User: A tyrosine on a helix, with glutamates and a phenylalanine close by, marks this site on a NUDIX hydrolase from Alphaproteobacteria. The binder is a nanobody.

Target: MLNFSRIRQSGILPFRVQDGELWVLLVTSLETQRWIVPKGRLEPGLTARESAEYEAFEEAGVAGRLETASIGSYRYKKRPEKGGAWCLVRVFPMGVEREFDEYPHAGLRTRKWMPIAEAAKTVDDAELGELILKFGESRGESI

Starting nanobody: DVQLQASGGGSVQAGGSLRLSCVASQNLSGPFAGGWYRQVPGSQRERVALIIGDDTYYAGSVEGRFTISRDNAKNSIYLQMNNLKPEDSAVYYCRAHFRGHYWGQGTQVTVSS

Folding the sequences together gives this model.
């Protein structure tokens, strides 16, 4: 019965190349201020990729070229007061073409661009950190 | 509670044009994302065009032929479809994300060879 209780989510790893270096955008969670990627539950009527695209705007105020292929998934456990369920987050990279100053979660979350190595160390979920490093390697970054 | 009403579908010969409209029951000003999607029976719904803020994005199959726009004064989102092809035939749905996720009713587009 493995994975029956997991909540399925999708998320975005926003990225850009700055001065020849790969950077990714992280945001803080609403209540615990943990560093995460924009993510949410799958929206009925949308694919995982399409759901994640809306989360990128809602939570991080970014839009751009969303890649067709996922870079993988990571797991995390919700806090006990949120039910403690395991979540499985499928992550899609987005080449960011626009950052908005006004977006639904502006002022509610901090967003920050980081180089790959810094981002991987900064996220609280170890599997997310590993996914960020693998993304960097796939794009030619040294670990 | 936002309700979306889609209209403007119909039948047209290949090479023709149609303009779809989607009217929201509430003001769409402020942070906004929305789009047009299409579905052929038995297939997944696919994104055709997306508007986020003042930026637009298109599926490769429609880029250069379709234009999404919005009119805040009329609480409306539009899809101008030019140079229509038989493979554009589908039910078209509008969607808005504004303090929630809302879908319009579908409007049928049929393109004859």
């Amino acid at each position: 019965m493995l994975n029956f209780s997991r909540i399925r989510q999708s998320g975005i790893l926003p990225f850009r190349v700055q001065d020849g270096e790969l950077w990714v955008l992280l945001v803080t969670s609403l209540e615990t201020q943990r560093w995460i990627v924009p993510k949410g539950r799958l929206e009925p009527g949308l694919t995982a990729r399409e759901s994640a695209e809306y989360e990128a705007f809602e939570e991080a105020g970014v839009a751009g070229r969303l890649e067709t292929a996922s870079i993988g998934s990571y797991r995390y456990k919700k806090r006990p007061e949120k039910g403690g369920a395991w979540c499985l987050v499928r992550v899609f990279p987005m080449g960011v073409e626009r950052e908005f100053d006004e977006y639904p979660h502006a002022g509610l979350r901090t967003r920050k661009w980081m180089p790959i190595a810094e981002a991987a160390k900064t996220v609280d979920d170890a599997e997310l950190g590993e996914l960020i490093l693998k993304f960097g390697e796939s794009r030619g970054e040294s670990i | 509670d936002v309700q979306l009403q889609a209209s403007g579908g119909g039948s047209v010969q290949a090479g023709g044009s149609l303009r779809l409209s989607c009217v929201a029951s509430q003001n769409l000003s402020g942070p906004f994302a929305g789009g047009w999607y299409r579905q052929v029976p038995g297939s997944q719904r696919e994104r055709v065009a997306l508007i986020i803020g003042d930026d637009t994005y298109y599926a490769g199959s429609v880029e250069g032929r379709f234009t999404i726009s919005r009119d805040n004064a009329k609480n409306s989102i539009y899809l101008q479809m030019n140079n229509l092809k038989p493979e554009d035939s589908a039910v078209y749905y509008c969607r808005a994300h504004f303090r929630g996720h809302y879908w319009g009713q579908g409007t049928q587009v049929t393109v004859s060879s």

How do they meet?

Reply: That tyrosine, target Y54, touches binder A33, Y37, L50, R95 and H97. Nearby, the binder's CDR2 loop meets a hydrophobic target patch of F57, A63 and F100 and forms salt bridges with target R98. Numbering is sequential along each chain, not an antibody scheme. All structures and binding effects here are computed, not measured.

User: The first trial is A33L in CDR1, where alanine rests against target Y54 and F57. Does binding rise?

Reply: No, predicted binding falls sharply, so the starting design remains the baseline. The variant has no reliable modelled placement. Leucine may crowd the two rings in this setting, but there are no contacts to confirm it.

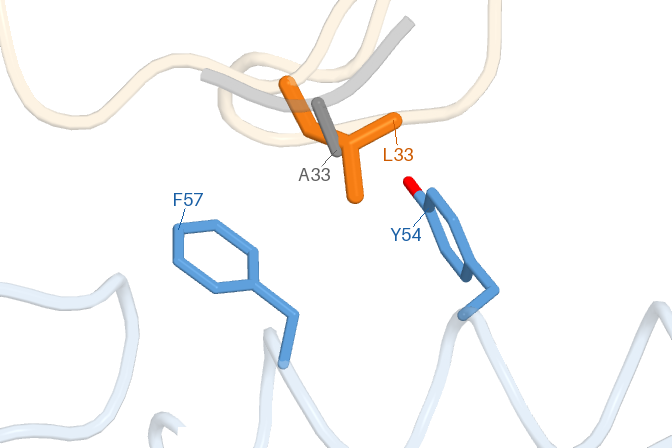
A33L beside target Y54 and F57, with the old side chain gray, the new one orange and target residues blue. Each close-up shows one of several predicted models, with close polar atoms joined by dashes; a bond that most other predictions lack is treated as absent in the text.

User: Binder D55 in CDR2 forms a salt bridge with target R98. Would D55I bind less well than the baseline?

Reply: No, it is predicted to bind far better, and D55I is carried forward. Isoleucine lies against target R98 and F100, while binder Y57 gains hydrogen bonds to target E97 and the G64 backbone. Covering this partly nonpolar surface probably offers more than a second acid beside binder D54.

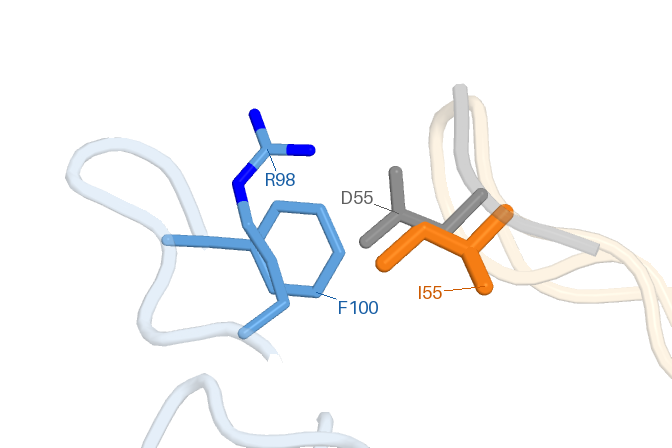
D55I with target R98 and F100.

User: Binder P31 touches target F57, E102, Y103 and P104, while binder G53 grazes target F100. Is P31F+G53E an upgrade or a downgrade?

Reply: A large predicted downgrade. Phenylalanine keeps proline's partners, and glutamate meets target F57 and F100. Placing a charge against those rings, or losing glycine's flexibility, may be costly, though neither change is isolated.

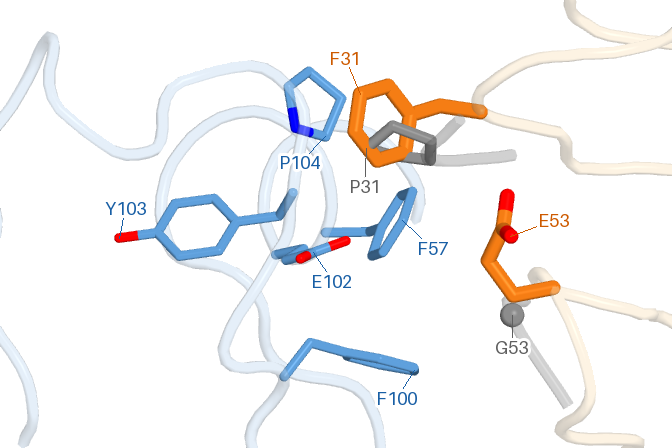
P31F+G53E with target F57, F100, E102, Y103 and P104.

User: Binder A33 touches target Y54 and F57; H97, in CDR3, touches target Y54 and hydrogen-bonds to E58. Does A33V+H97K bind more tightly?

Reply: No, modelled binding is much weaker. Valine keeps both rings and lysine forms a salt bridge with target E58, but binder P31, I52 and W103 lose some contact. The pair may shift how the binder sits, outweighing the new charge pairing.

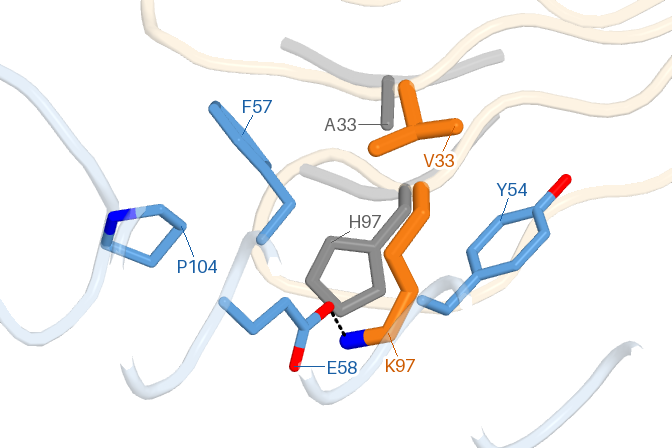
A33V+H97K with target Y54, F57, E58 and P104.

User: Binder I55 lies against target R98 and F100, binder Y57 bonds to target G64 and E97, and binder H97 bonds to target E58. Determine whether binding rises after I55Y+Y57K+H97Q.

Reply: Yes, it rises in the prediction, and all three changes join the baseline. Binder Y55 touches target A63 and R98 and takes up hydrogen bonds to E97 and the G64 backbone. Binder K57 also bonds to that backbone and forms a salt bridge with target E53, while binder Q97 keeps the bond to target E58. The richer polar network plausibly helps, but no single change can take the credit.

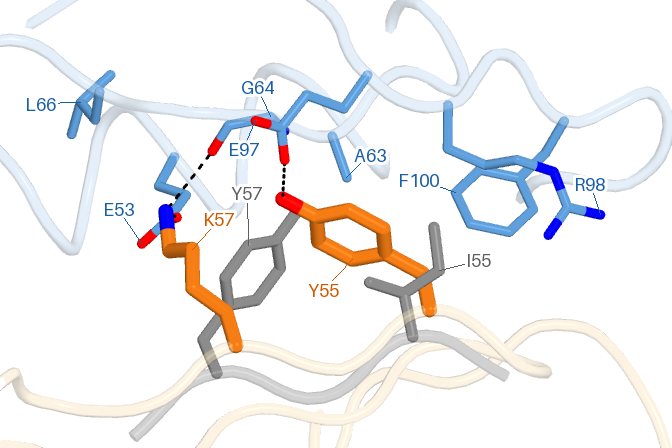
I55Y+Y57K with target E53, A63, G64, E97 and R98.

User: Binder I52 sits against target F57 and F100, and binder H101 hydrogen-bonds to target E43. Would I52W+H101N bind less well?

Reply: Yes, much less well, by the prediction. Tryptophan keeps both rings and adds target A63, and asparagine keeps the hydrogen bond. The contacts do not explain the drop, although tryptophan may be too bulky here.

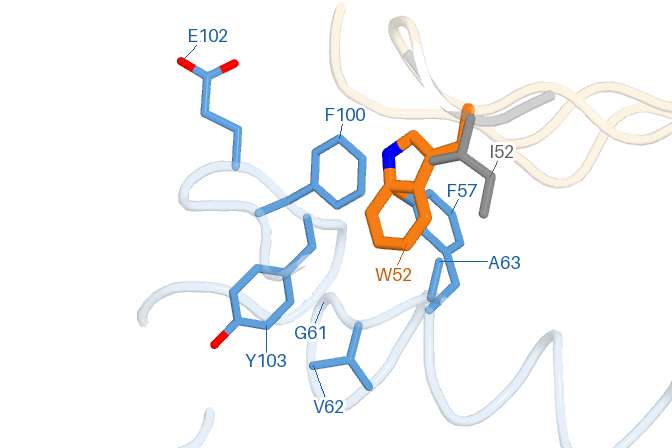
I52W with target F57, A63 and F100.

User: L50F+I52R replaces that same isoleucine and a leucine that touches target Y54. Upgrade or downgrade?

Reply: A steep computed downgrade. Phenylalanine meets target E53 instead of Y54, and arginine lies among target Y54, F57 and F100. Binder K57 loses its salt bridge, and binder Y55 its backbone bond. Extra bulk and a partly buried charge may displace CDR2.

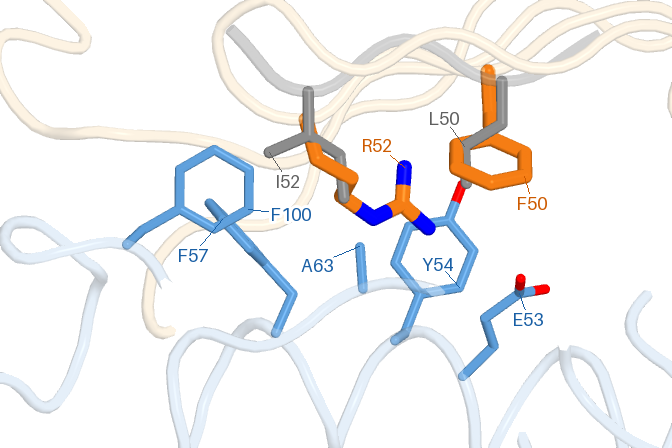
L50F+I52R with target E53, Y54, F57 and F100.

User: Binder D54 pairs with target R98, binder K57 with target E53 and G64, and binder H101 with target E43. Does D54E+K57Y+H101Y bind more tightly?

Reply: No, it is expected to bind far more weakly. Binder E54 keeps its salt bridge and Y101 still touches target E43, but binder Y57 finds no lasting partner and Y55 loses its bond to target E97. Tyrosine made bonds from position 57 earlier, so tyrosines at both 55 and 57 may compete for one spot.

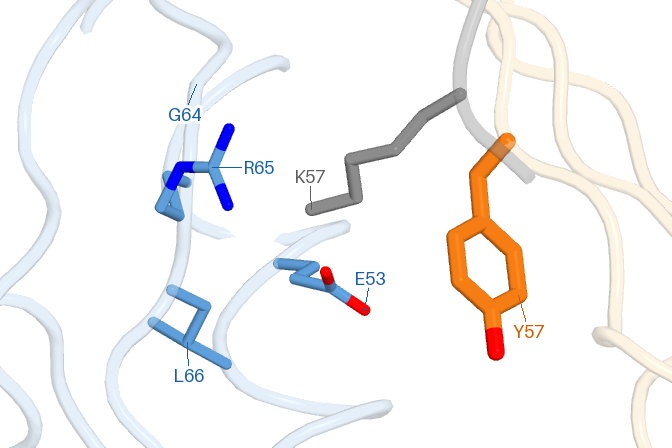
K57Y with target E53, G64, R65 and L66.

User: Binder P31 touches target E102, Y103 and P104, while binder G100 has no stable contact. Does binding rise after P31N+G100K?

Reply: No, predicted binding stays flat, and the baseline holds. Asparagine touches target F57 and hydrogen-bonds to the E102 backbone, lysine finds no partner, and binder H101 loses its hydrogen bond. Gains and losses seem to cancel.

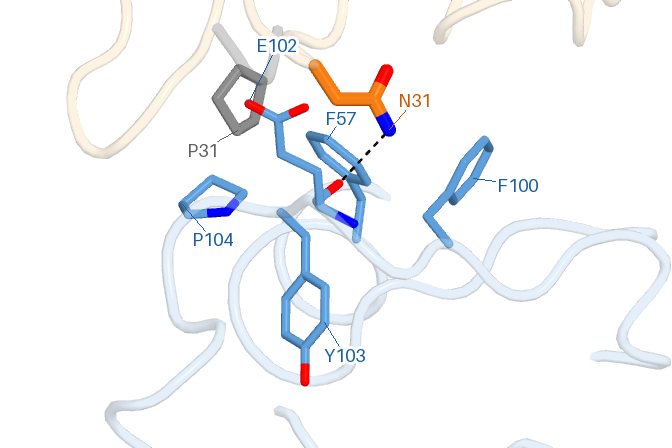
P31N with target F57, E102, Y103 and P104.

User: Binder A33 touches target Y54 and F57, and binder Y55 bonds to target G64 and E97. Would A33L+Y55F bind less well?

Reply: No, about as well in the model, so the baseline stays. Leucine touches only target F57, and phenylalanine gives up the hydrogen bonds but adds target F100. Leucine at 33 is therefore not always harmful. Its effect probably depends on the surrounding binder residues, which differ from those in the first trial.

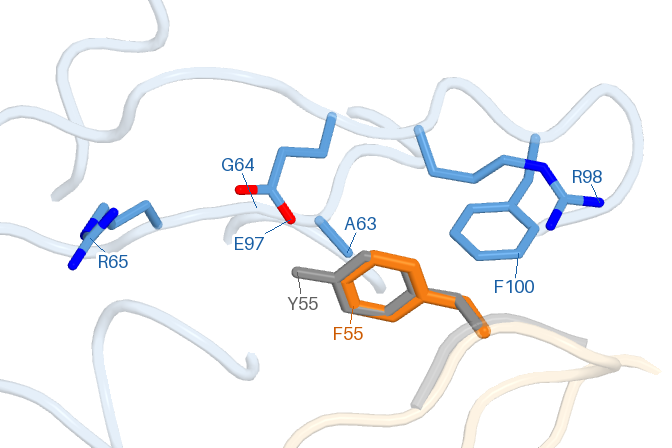
Y55F with target A63, G64, E97, R98 and F100.

User: Is L50P+Y55L+R95K an upgrade or a downgrade? Besides that hydrogen-bonding tyrosine, it replaces two residues touching target Y54, with binder R95 also reaching target L46.

Reply: A large downgrade, as computed. Proline makes no lasting contact, leucine touches target A63 and R98 without hydrogen bonds, and lysine keeps arginine's partners. Binder I52 loses target F100, and binder K57 its salt bridge. Proline may distort the start of CDR2, though its effect is not isolated.

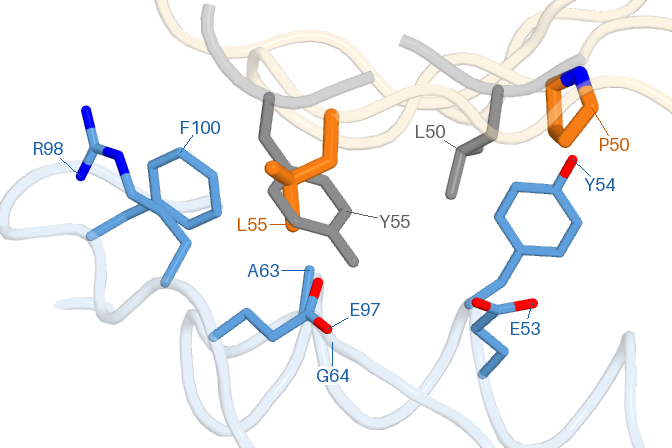
L50P+Y55L with target E53, Y54, A63, R98 and F100.

User: Y55Q+R95I again replaces the tyrosine bonded to target G64 and E97 and the arginine against target L46 and Y54. Does it bind more tightly?

Reply: No, predicted binding is essentially unchanged, and neither change is kept. Glutamine touches only target R98, and isoleucine only target L46. Binder Y37 switches its hydrogen bond from target Y54 to E50, which binder R47 now touches too, perhaps offsetting the losses.

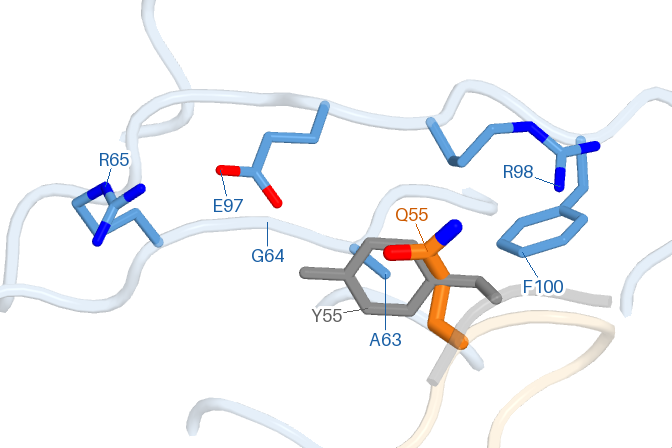
Y55Q with target A63, G64, E97 and R98.

User: Binder P31 lies along target E102 to P104, and binder L50 against target Y54. Determine whether binding rises after P31R+L50Q.

Reply: No, it falls in the model. Arginine keeps only target E102, and glutamine just brushes target E53 and Y54. Binder F98 and R99 reach target P104, apparently without making up for the lost nonpolar contact.

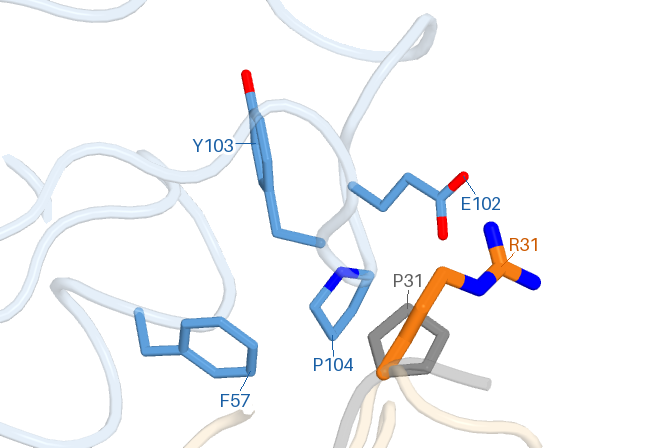
P31R with target F57, E102, Y103 and P104.

User: Would P31N alone, replacing the proline along target E102 to P104, bind less well?

Reply: No, it is predicted to bind about as well, and proline stays. Asparagine again meets target F57 and bonds to the E102 backbone, seemingly a fair exchange for Y103 and P104. This also suggests that G100K mattered little earlier.

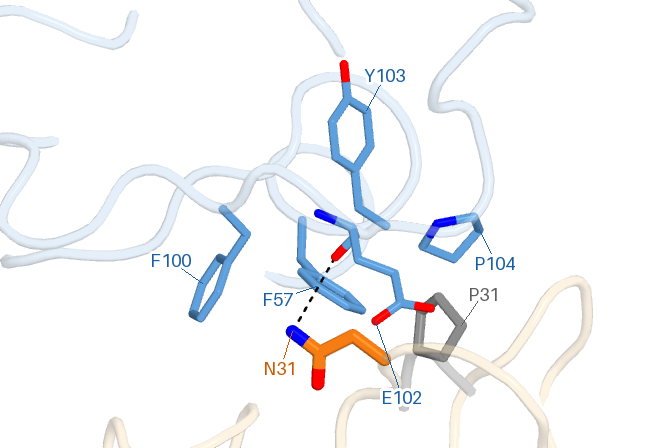
P31N with target F57, F100, E102, Y103 and P104.

User: P31S+Y55P replaces that proline and the tyrosine bonded to target G64 and E97. Upgrade or downgrade?

Reply: Neither; the prediction is a sideways move that leaves the baseline in place. Serine touches target E102, the new proline touches target F100, and binder Q97 moves its hydrogen bond from target E58 to E55. New contacts from binder R47 and L50 may compensate for those given up.

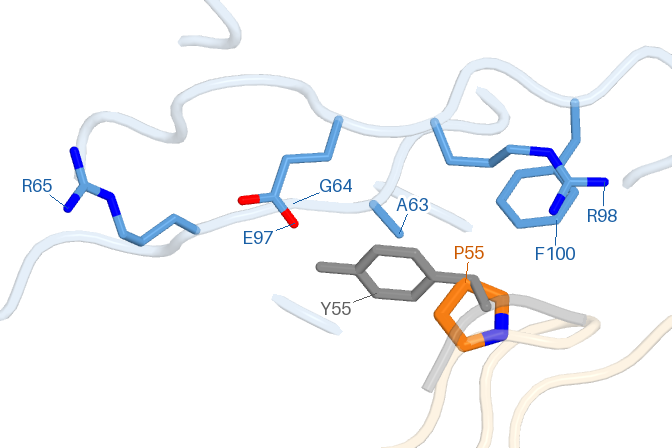
Y55P with target A63, G64, E97, R98 and F100.

User: P31N+K57S+F98D replaces the proline along target E102 to P104, the lysine bonded to target E53 and G64, and a phenylalanine without a regular partner. Does it bind more tightly?

Reply: No, computed binding is weaker. Asparagine bonds as before, serine makes no lasting contact, and aspartate skims target P104. Binder Y55 and H101 also lose hydrogen bonds. Since P31N alone is neutral, the cost probably comes from removing lysine, adding an acid near an acidic surface, or both.

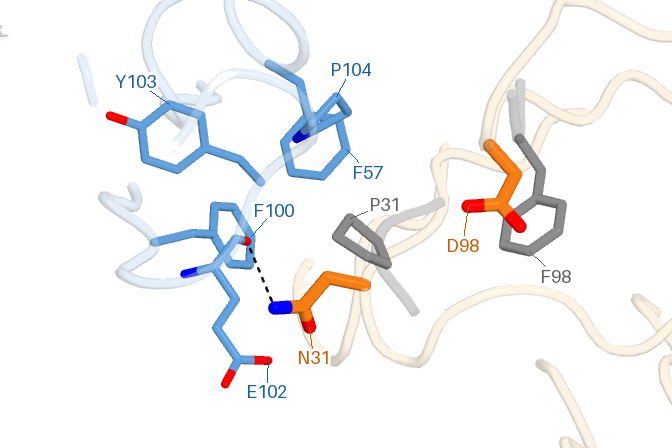
P31N+F98D with target F57, E102, Y103 and P104.

User: Binder A33 rests against target Y54 and F57, while binder R99 has no consistent contact. Does binding rise after A33P+R99G?

Reply: Yes, predicted binding rises, making this the baseline. Proline keeps both rings, and glycine has no partner. Binder R47 gains a hydrogen bond to target Y54, binder Y37 reaches target E50, and binder P31 trades target Y103 and P104 for F100. Proline may stiffen CDR1, or glycine may relax CDR3; the trial cannot separate them.

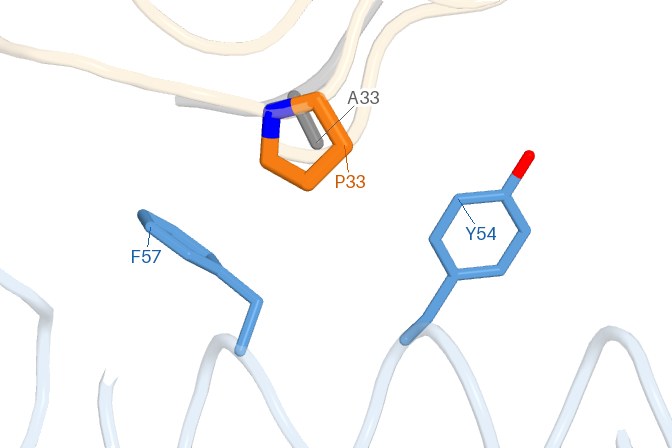
A33P with target Y54 and F57.

User: Which design is best overall?

Reply: The one carrying A33P+D55Y+Y57K+H97Q+R99G. It has a confidently modelled interface and is predicted to bind far better than the start.

Final nanobody: DVQLQASGGGSVQAGGSLRLSCVASQNLSGPFPGGWYRQVPGSQRERVALIIGDYTKYAGSVEGRFTISRDNAKNSIYLQMNNLKPEDSAVYYCRAQFGGHYWGQGTQVTVSS

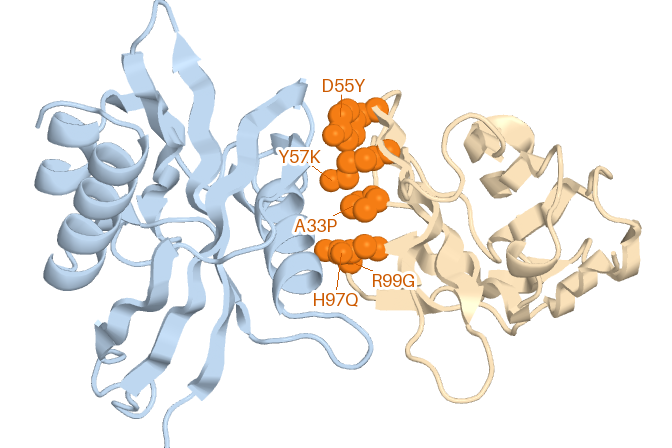
The final complex, with the target pale blue, the binder pale orange and side chains that differ from the start as orange spheres.

User: What does this target want from a binder?

Reply: The predictions favor compact nonpolar side chains against target Y54, F57 and F100, supplied by binder P33, L50 and I52. Around them they favor complementary polar groups: binder Y37 and R47 bonding to target Y54, binder R47 and K57 pairing with target E53, binder D54 with target R98, and binder Q97 with target E58.

At binder position 55, replacing aspartate with isoleucine gives the clearest predicted gain. Tyrosine ends up there, though several uncharged residues hold level in combination. Binder position 31 accepts asparagine as readily as proline.

The predictions disfavor designs with bulky or charged residues at binder 52 or 53, or those giving up L50 or K57, although that evidence comes from combined changes. Leucine or valine at binder 33 is a risk, and leucine shows how much the same change can depend on the rest of the design.